# Editing a minibinder against a lipocalin-like domain-containing protein

The target is a lipocalin-like domain-containing protein.

Target sequence: MFIIFAFTLIFMIPDPVEPIEGKWMKADGEVLNFVGNGEMVHEIQMQSTWTTDGEDLTLISQLNYMDASQQVTSQLIVQNVKFTITEDENGMWWHWQSILINDIEQEISEDQCALLLRTSVAENTYEYSVISTSYNDEKPESCTQNP

Starting minibinder sequence: QKVSLFNPLLIEVNADEGGGDLPDVVLTVTDNLFEKDKYLIKGFNKKGEVSEFIVPKDAEKWVIDVVMENGDTLIITLDKNFKVIDKEVIPAPQ

Predicted structure:
């Protein structure tokens, strides 16, 4: 007698957690927080978004600052990064592919790689420097090319 | 060595030549985001305490000071190629 409601296979599925999400420390102690809504939070006044496609990270930042003459300067910064997550998931190697500022491509040296560490394993830059050497064996091959 | 806006250059410094495996101070150098003719140098001791220095790129050398874990101050002179060319230890006040 009653109508059979088909279960819709579509639930409100939360977005999958990306491997890059959460807090990472750079070598200089800056913490980058990749939030699941595509926002990246960091300590300077800059509005940043991120997207990934596999091992490719696109980071788009809008920086507005006042120069010494009190004129506001606006910069759109686009960083294209190839990244790999270490086996223990506590490290991430970055290799910059391009950096554009206001659509002008910046020079990138051959040694444009960096390790980022989860803040859970490195709470400051000194701990970062001590711990980081244990991740050198996972440094991408593209990063071992010298000058 | 080329300094980057987003990828810090690391310099490890020991107060003496026979220091242990771990440095007394770690320096990082980046371009300054707000002043393109300046570097940002950060100095970290073993406690993770930070000192920051904004220095002109066109100087022949820079003098910075970082308080070490034991309370002594390490005064570091860097040349424009980021080589440590002088070090001086100032004992902590007692």
């Amino acid at each position: 007698m009653f109508i059979i409601f088909a279960f819709t296979l579509i639930f409100m599925i939360p977005d999958p957690v990306e491997p890059i999400e959460g807090k990472w420390m750079k070598a200089d102690g800056e913490v980058l927080n990749f939030v699941g809504n595509g926002e990246m939070v960091h300590e300077i006044q800059m509005q940043s978004t991120w997207t990934t496609d596999g091992e490719d990270l696109t980071l788009i930042s809008q920086l507005n600052y006042m120069d010494a003459s009190q004129q506001v300067t606006s910069q759109l910064i686009v960083q294209n990064v190839k990244f790999t997550i270490t086996e223990d998931e506590n490290g991430m190697w970055w290799h910059w592919q391009s950096i554009l500022i206001n659509d002008i491509e910046q020079e990138i040296s051959e040694d444009q790689c960096a390790l980022l560490l989860r803040t859970s394993v490195a709470e400051n830059t000194y701990e970062y420097s001590v711990i980081s050497t244990s991740y050198n064996d996972e440094k991408p091959e593209s990063c071992t090319q010298n000058p | 060595q080329k300094v980057s806006l987003f990828n810090p250059l690391l310099i490890e410094v020991n107060a003496d030549e026979g220091g242990g495996d771990l440095p007394d101070v770690v320096l990082t150098v980046t371009d300054n985001l707000f002043e393109k003719d300046k570097y940002l140098i950060k100095g970290f001791n073993k406690k993770g305490e930070v000192s920051e220095f904004i220095v002109p790129k066109d100087a022949e050398k820079w003098v910075i000071d970082v308080v070490m874990e034991n309370g002594d101050t390490l005064i570091i002179t860097l040349d424009k190629n980021f080589k440590v060319i002088d070090k001086e230890v100032i004992p902590a006040p007692q």

All structures and binding changes here are computational predictions, not measurements.

## Step 1: Lys36 to Arg

Binder Lys36, a loop residue that only grazes target Gln75, becomes Arg. Modeling suggests that the binder gains affinity for the target.

Arg36 hydrogen bonds to Gln75, and nearby binder Leu33 now rests against target Ile44. The guanidinium group probably reaches the glutamine amide more readily than lysine's amine does. This variant becomes the baseline, the design on which further edits are made.

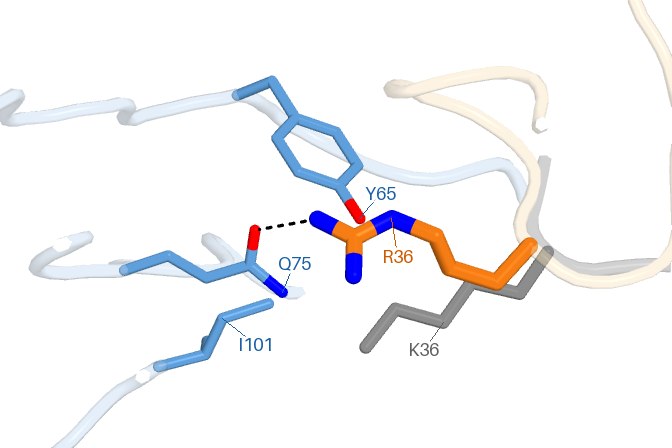
Lys36 to Arg beside target Tyr65, Gln75 and Ile101, with the old side chain gray, the new one orange and target residues blue. In every panel, a dashed line is a polar contact in that particular model; a bond that most other predictions lack is treated as absent in the text.

## Step 2: Phe6 to Met

Binder loop residue Phe6 nestles among target Ile77, Gln79, Trp96 and Ile99, and its backbone hydrogen bonds to target Lys26. In silico, the Met6 variant's affinity falls far below the baseline's.

The variant cannot be placed reliably on the target. A flexible methionine may fill this largely hydrophobic patch less well than a flat ring. Phe6 stays.

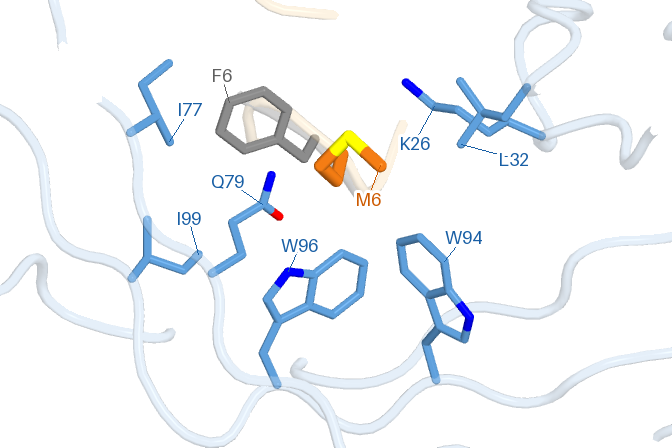
Phe6 to Met among target Lys26, Ile77, Gln79, Trp96 and Ile99.

## Step 3: Lys46 to Tyr and Gly48 to Ser

Binder Lys46, in a loop, lies against Tyr126 of a target helix, while Gly48, in strand 4, brushes target Asn124. With both edits, predicted binding comes out much weaker than for the baseline.

No trustworthy binding geometry emerges. Tyrosine may crowd the helix, or serine may disfavor a backbone shape that glycine allows, but the effects cannot be separated. Neither edit is kept.

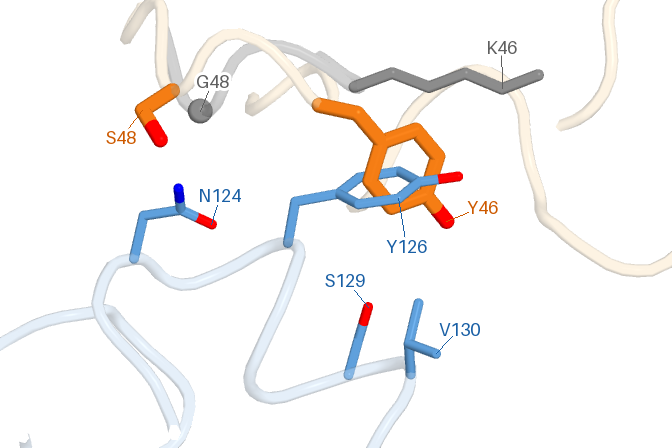
Lys46 to Tyr and Gly48 to Ser, laid onto the earlier design's pose, near target Asn124, Tyr126, Ser129 and Val130.

## Step 4: Pro8 to Val and Arg36 to Asn

Binder loop residue Pro8 sits against target Lys26, Ala27 and Asp28, and Arg36 hydrogen bonds to target Gln75. Modeling suggests that the two edits cost a great deal of affinity.

The new contacts are uncertain. Valine could loosen a loop that proline holds in shape, and asparagine may be too short to reach Gln75. The baseline stands.

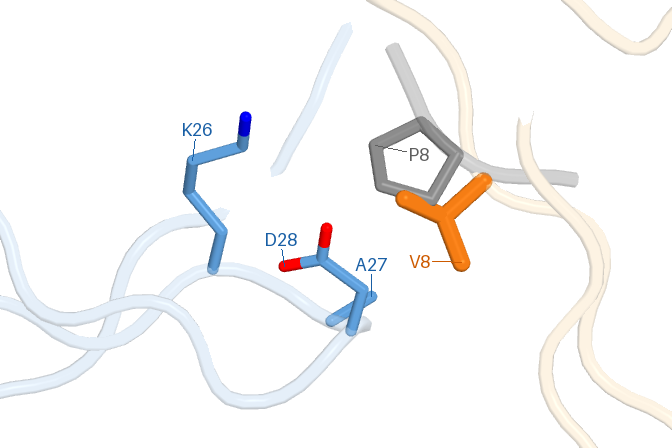
Pro8 to Val beside target Lys26, Ala27 and Asp28.

## Step 5: Phe44 to Asp and Lys46 to Arg

Binder Phe44, in strand 3, contacts target Asp28 and Thr125, while Lys46 leans on target Tyr126. In silico, this variant's affinity declines sharply relative to the baseline.

The predicted complex is too uncertain to read. Repulsion between the new Asp44 and target Asp28 is plausible, although Arg46 may also contribute. Both edits are dropped.

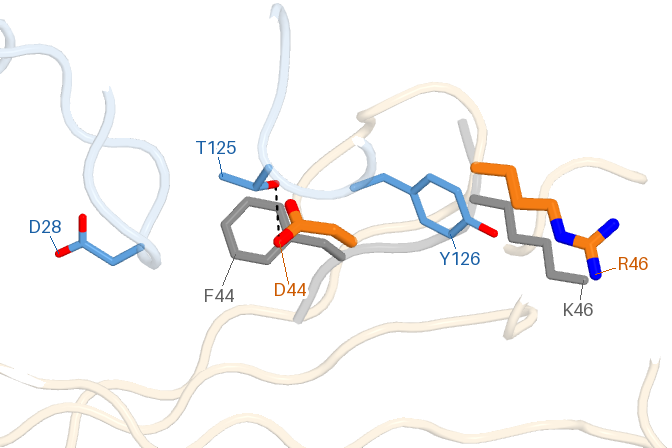
Phe44 to Asp and Lys46 to Arg near target Asp28, Thr125 and Tyr126.

## Step 6: Phe6 to Tyr and Arg36 to Asn

Binder Phe6 occupies the patch around target Ile77 and Trp96, and Arg36 bonds to target Gln75. With these edits, computed binding comes out far weaker than for the baseline.

The binder finds no well-defined position. Burying a tyrosine hydroxyl could be costly, but Asn36, shared with step 4, could also account for the loss. Neither edit carries forward.

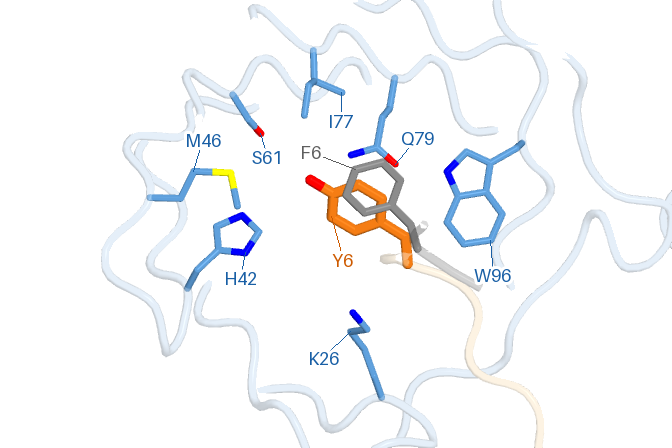
Phe6 to Tyr among target Lys26, His42, Ser61, Ile77, Gln79 and Trp96.

## Step 7: Phe6 to Pro

Binder Phe6 uses both its ring, against the target's hydrophobic patch, and its backbone, bonded to target Lys26. Modeling suggests a large loss of affinity with proline here.

There is no dependable structure to inspect. Proline lacks both an aromatic ring and a backbone NH, so it might compromise packing and hydrogen bonding together. Phe6 is retained.

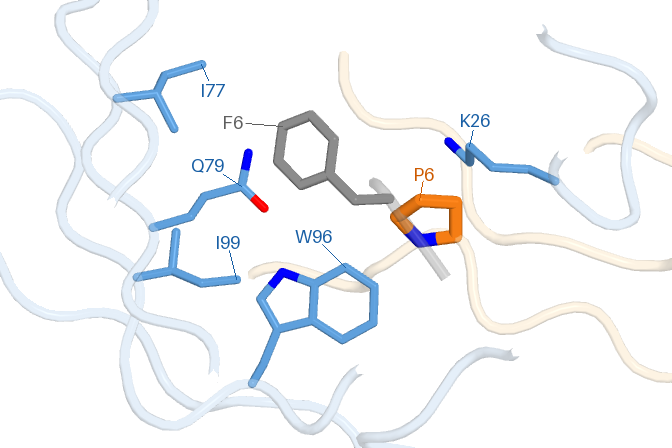
Phe6 to Pro among target Lys26, Ile77, Gln79, Trp96 and Ile99.

## Step 8: Lys2 to Pro and Ser4 to Asn

Both residues lie in the binder's N-terminal loop. Lys2, salt-bridged to target Glu107 in the starting design, only skims target Ser109 and Glu110 in the baseline, and Ser4 has no consistent partner. In silico, the variant's affinity improves over the baseline.

Asn4 lies against target Gln112 and hydrogen bonds to it, while Pro2 touches it lightly. Binder Phe44 loses contact with target Asp28. The new bond may help, as may a stiffer terminus, and both edits enter the baseline.

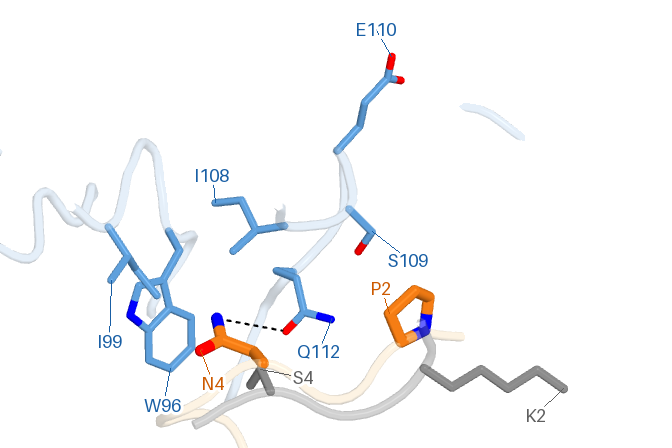
Ser4 to Asn and Lys2 to Pro near target Ser109, Glu110 and Gln112.

## Step 9: Lys46 to Trp

Binder Lys46 still rests on target Tyr126. With tryptophan in its place, predicted binding comes out weaker than for the baseline.

Trp46 keeps that packing and adds a hydrogen bond to Tyr126, so the contacts do not explain the decline. Lys46 stays.

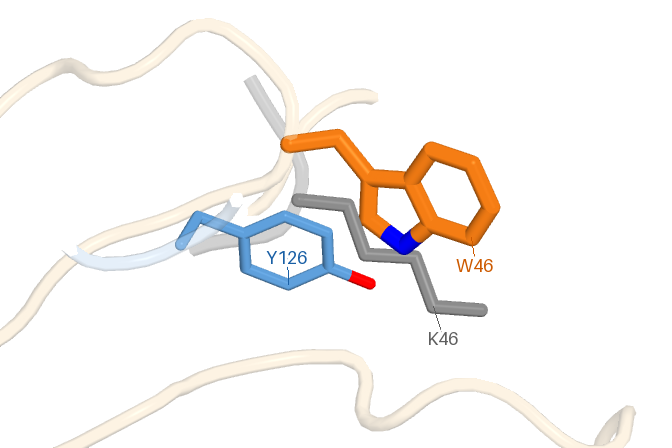
Lys46 to Trp beside target Tyr126.

## Step 10: Thr30 to Leu

Binder Thr30, in strand 2, makes only glancing contact with target Asp28. Modeling suggests that the binder loses much of its affinity upon this edit.

Its placement on the target becomes unreliable. A larger, nonpolar side chain may crowd the aspartate and shield its charge from water. The edit is discarded.

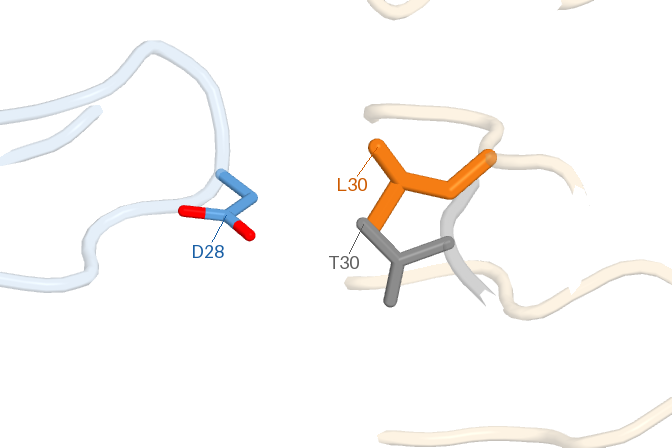
Thr30 to Leu beside target Asp28.

## Step 11: Phe6 to Met

The edit from step 2 is now made on the current baseline, where binder Phe6 contacts target Ile77, Gln79 and Ile99 and bonds through its backbone to target Lys26. In silico, affinity drops steeply.

Met6 touches Ile77, Gln79 and Trp96 of the target but loses Ile99 and the Lys26 bond. Binder Leu33 also parts from target Ile44. Hydrophobicity alone seems insufficient, and the ring's shape may help position the backbone. Phe6 remains.

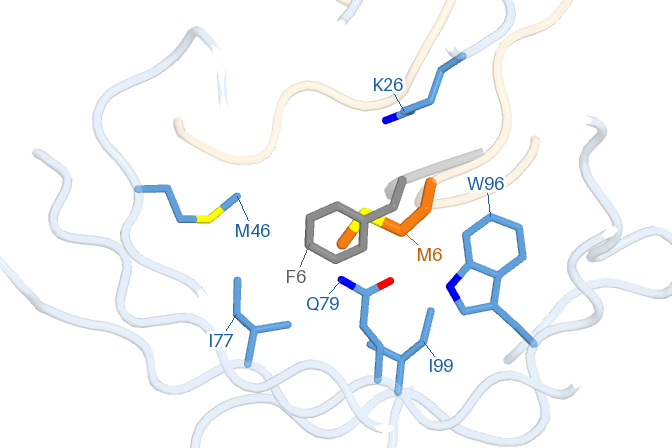
Phe6 to Met among target Lys26, Met46, Ile77, Gln79, Trp96 and Ile99.

## Step 12: Val3 to Ile and Leu9 to Lys

Neither binder Val3, in the N-terminal loop, nor Leu9, in strand 1, has a lasting target contact. With both edits, computed binding comes out stronger than for the baseline.

Ile3 settles against target Ile99 and Gln106 and forms backbone-to-backbone hydrogen bonds with target Glu107 and Ser109. Binder Pro2 also meets Glu107. At target Asp28, binder Phe44 regains contact and Lys42 trades a hydrogen bond to the backbone for a salt bridge. Binder Leu33 leaves target Ile44.

Lys9 makes no steady contact, so a better-seated terminus is the likelier explanation, though neither edit is tested alone. Both join the baseline.

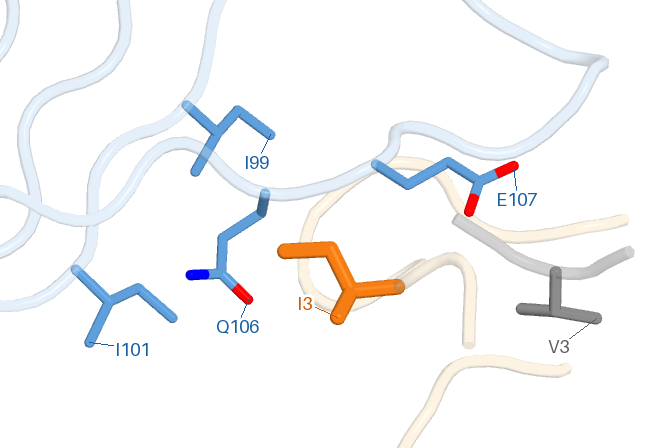
Val3 to Ile, with the old binder laid onto the new pose, near target Ile99, Ile101, Gln106 and Glu107.

## Step 13: Leu22 to Glu and Lys42 to Arg

Binder loop residue Leu22 touches Val130 in the target helix, and Lys42, in strand 3, forms the salt bridge with target Asp28. Modeling suggests a large loss of affinity with this pair.

Glu22 only grazes target Tyr126 and Val130, and Arg42 bonds to the Asp28 backbone in place of the salt bridge. Binder Glu12 gains a hydrogen bond to target Ser129, but Pro2 and Ile3 lose contacts. Placing a charge at a hydrophobic contact and losing an ion pair could each be costly. The baseline is unchanged.

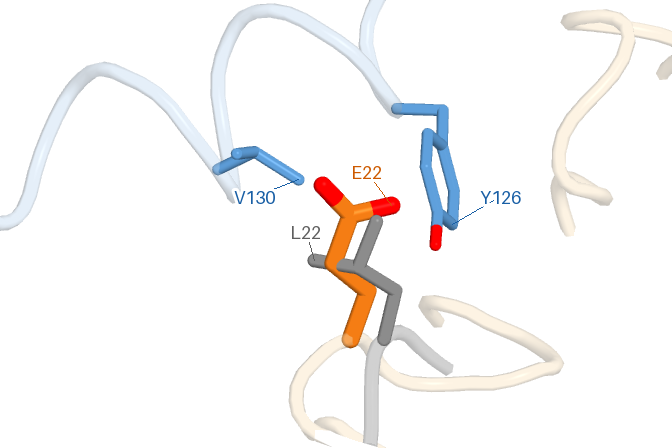
Leu22 to Glu beside target Tyr126 and Val130.

## Step 14: Arg36 to Pro

Binder Arg36 holds its hydrogen bond to target Gln75. In silico, the Pro36 variant's affinity declines greatly relative to the baseline.

Pro36 has no stable target partner. Binder Glu12 bonds to target Ser129, but Pro2 and Ile3 lose their packing. Read with step 1, this suggests that a long hydrogen bond donor matters here, although proline may also distort the loop. Arg36 stays.

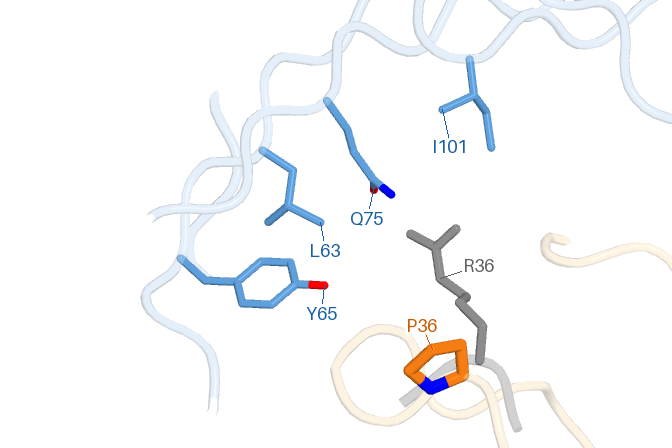
Arg36 to Pro near target Leu63, Tyr65, Gln75 and Ile101.

## Step 15: Asn7 to Lys and Pro23 to Tyr

Binder Asn7 lies on target Trp96 and hydrogen bonds to the backbone of target Asp111 and Cys113. In another binder loop, Pro23 meets target Tyr126 through packing and a backbone hydrogen bond. With both edits, predicted binding comes out weaker than for the baseline.

Those contacts survive. Lys7 adds a salt bridge to Asp111 and packing with target Cys113 and Ala114, while Tyr23 adds hydrogen bonds to target Ser129 and Val130. However, binder Ile3 loses its packing and its backbone bond to target Glu107, which may outweigh the local gains. Neither edit is kept.

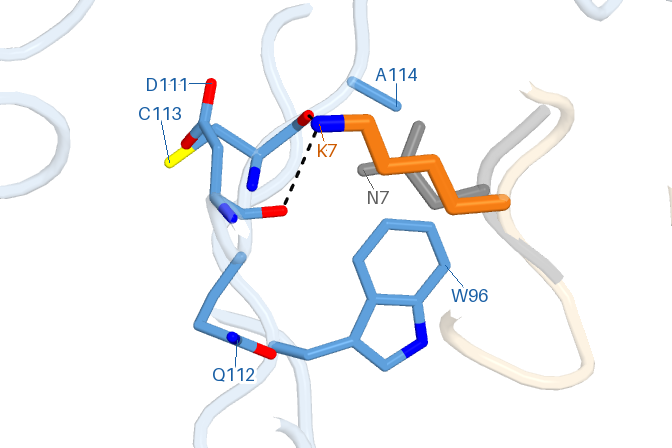
Asn7 to Lys near target Trp96, Asp111, Cys113 and Ala114.

## Step 16: Phe44 to Ala

Binder Phe44 lies against target Asp28 and Thr125. Modeling suggests that the binder gains affinity with alanine here.

Ala44 touches only Thr125, and binder Ile3 loses its contact with target Ile99 and its bond to target Ser109. These contacts do not explain the gain, though a smaller side chain might relieve crowding near Asp28. The ring appears dispensable, so the loss in step 5 more likely reflects the introduced aspartate or Arg46. Ala44 is kept.

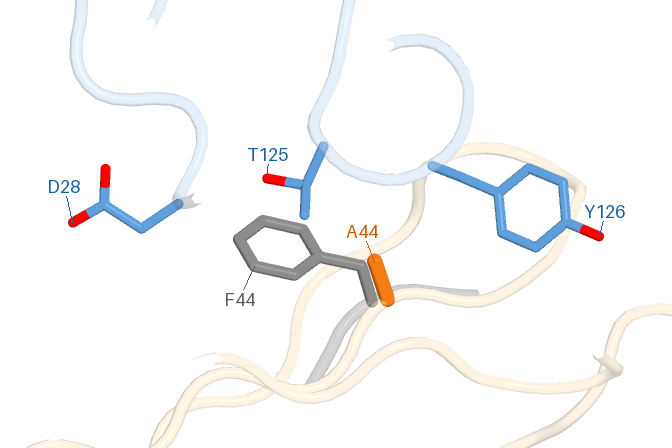
Phe44 to Ala near target Asp28, Thr125 and Tyr126.

## The final design

The best design comes from step 16 and carries Lys2 to Pro, Val3 to Ile, Ser4 to Asn, Leu9 to Lys, Lys36 to Arg and Phe44 to Ala. Its predicted binding is far stronger than the starting design's, and its interface is modeled with confidence.

Final sequence: QPINLFNPKLIEVNADEGGGDLPDVVLTVTDNLFERDKYLIKGANKKGEVSEFIVPKDAEKWVIDVVMENGDTLIITLDKNFKVIDKEVIPAPQ

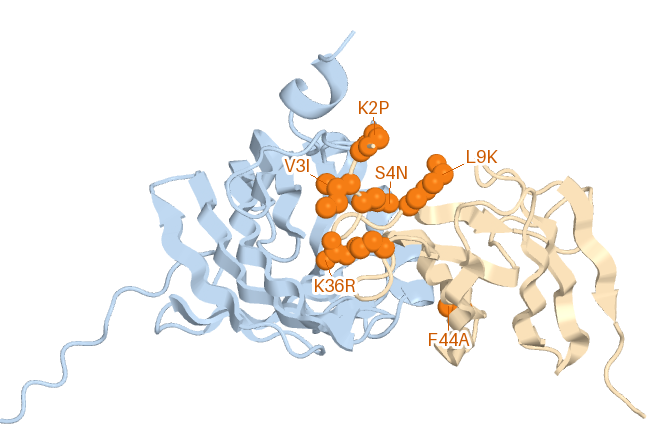
The final complex, with the target pale blue, the binder pale orange and side chains that differ from the start as orange spheres.

## What this target wants from a binder

The predictions favor phenylalanine at binder position 6, set among target Ile77, Gln79, Trp96 and Ile99 and flanked by binder Asn7 and Pro8. They also favor arginine at 36 to reach target Gln75, and a small alanine at 44 against target Thr125. Single edits support the choices at 6, 36 and 44.

Paired edits suggest value in Pro2 and Ile3 lying along target Gln106 and Glu107, in hydrophobic Leu22 on target Val130, and in positively charged Lys42 opposite target Asp28. Asn4 and Lys9 arrive in favorable pairs but make no steady contact in the final complex. Binder Pro23, Val26 and Lys46 cover target Tyr126, while Leu33 and Phe34, never edited, supply hydrophobic contacts with target Ile44, Leu63 and Tyr65.

The predictions disfavor methionine or proline at 6, leucine at 30, proline at 36 and tryptophan at 46. Less certainly, they argue against acidic residues at 22 and 44, and against adding local contacts at the expense of those made by the binder's N-terminal loop.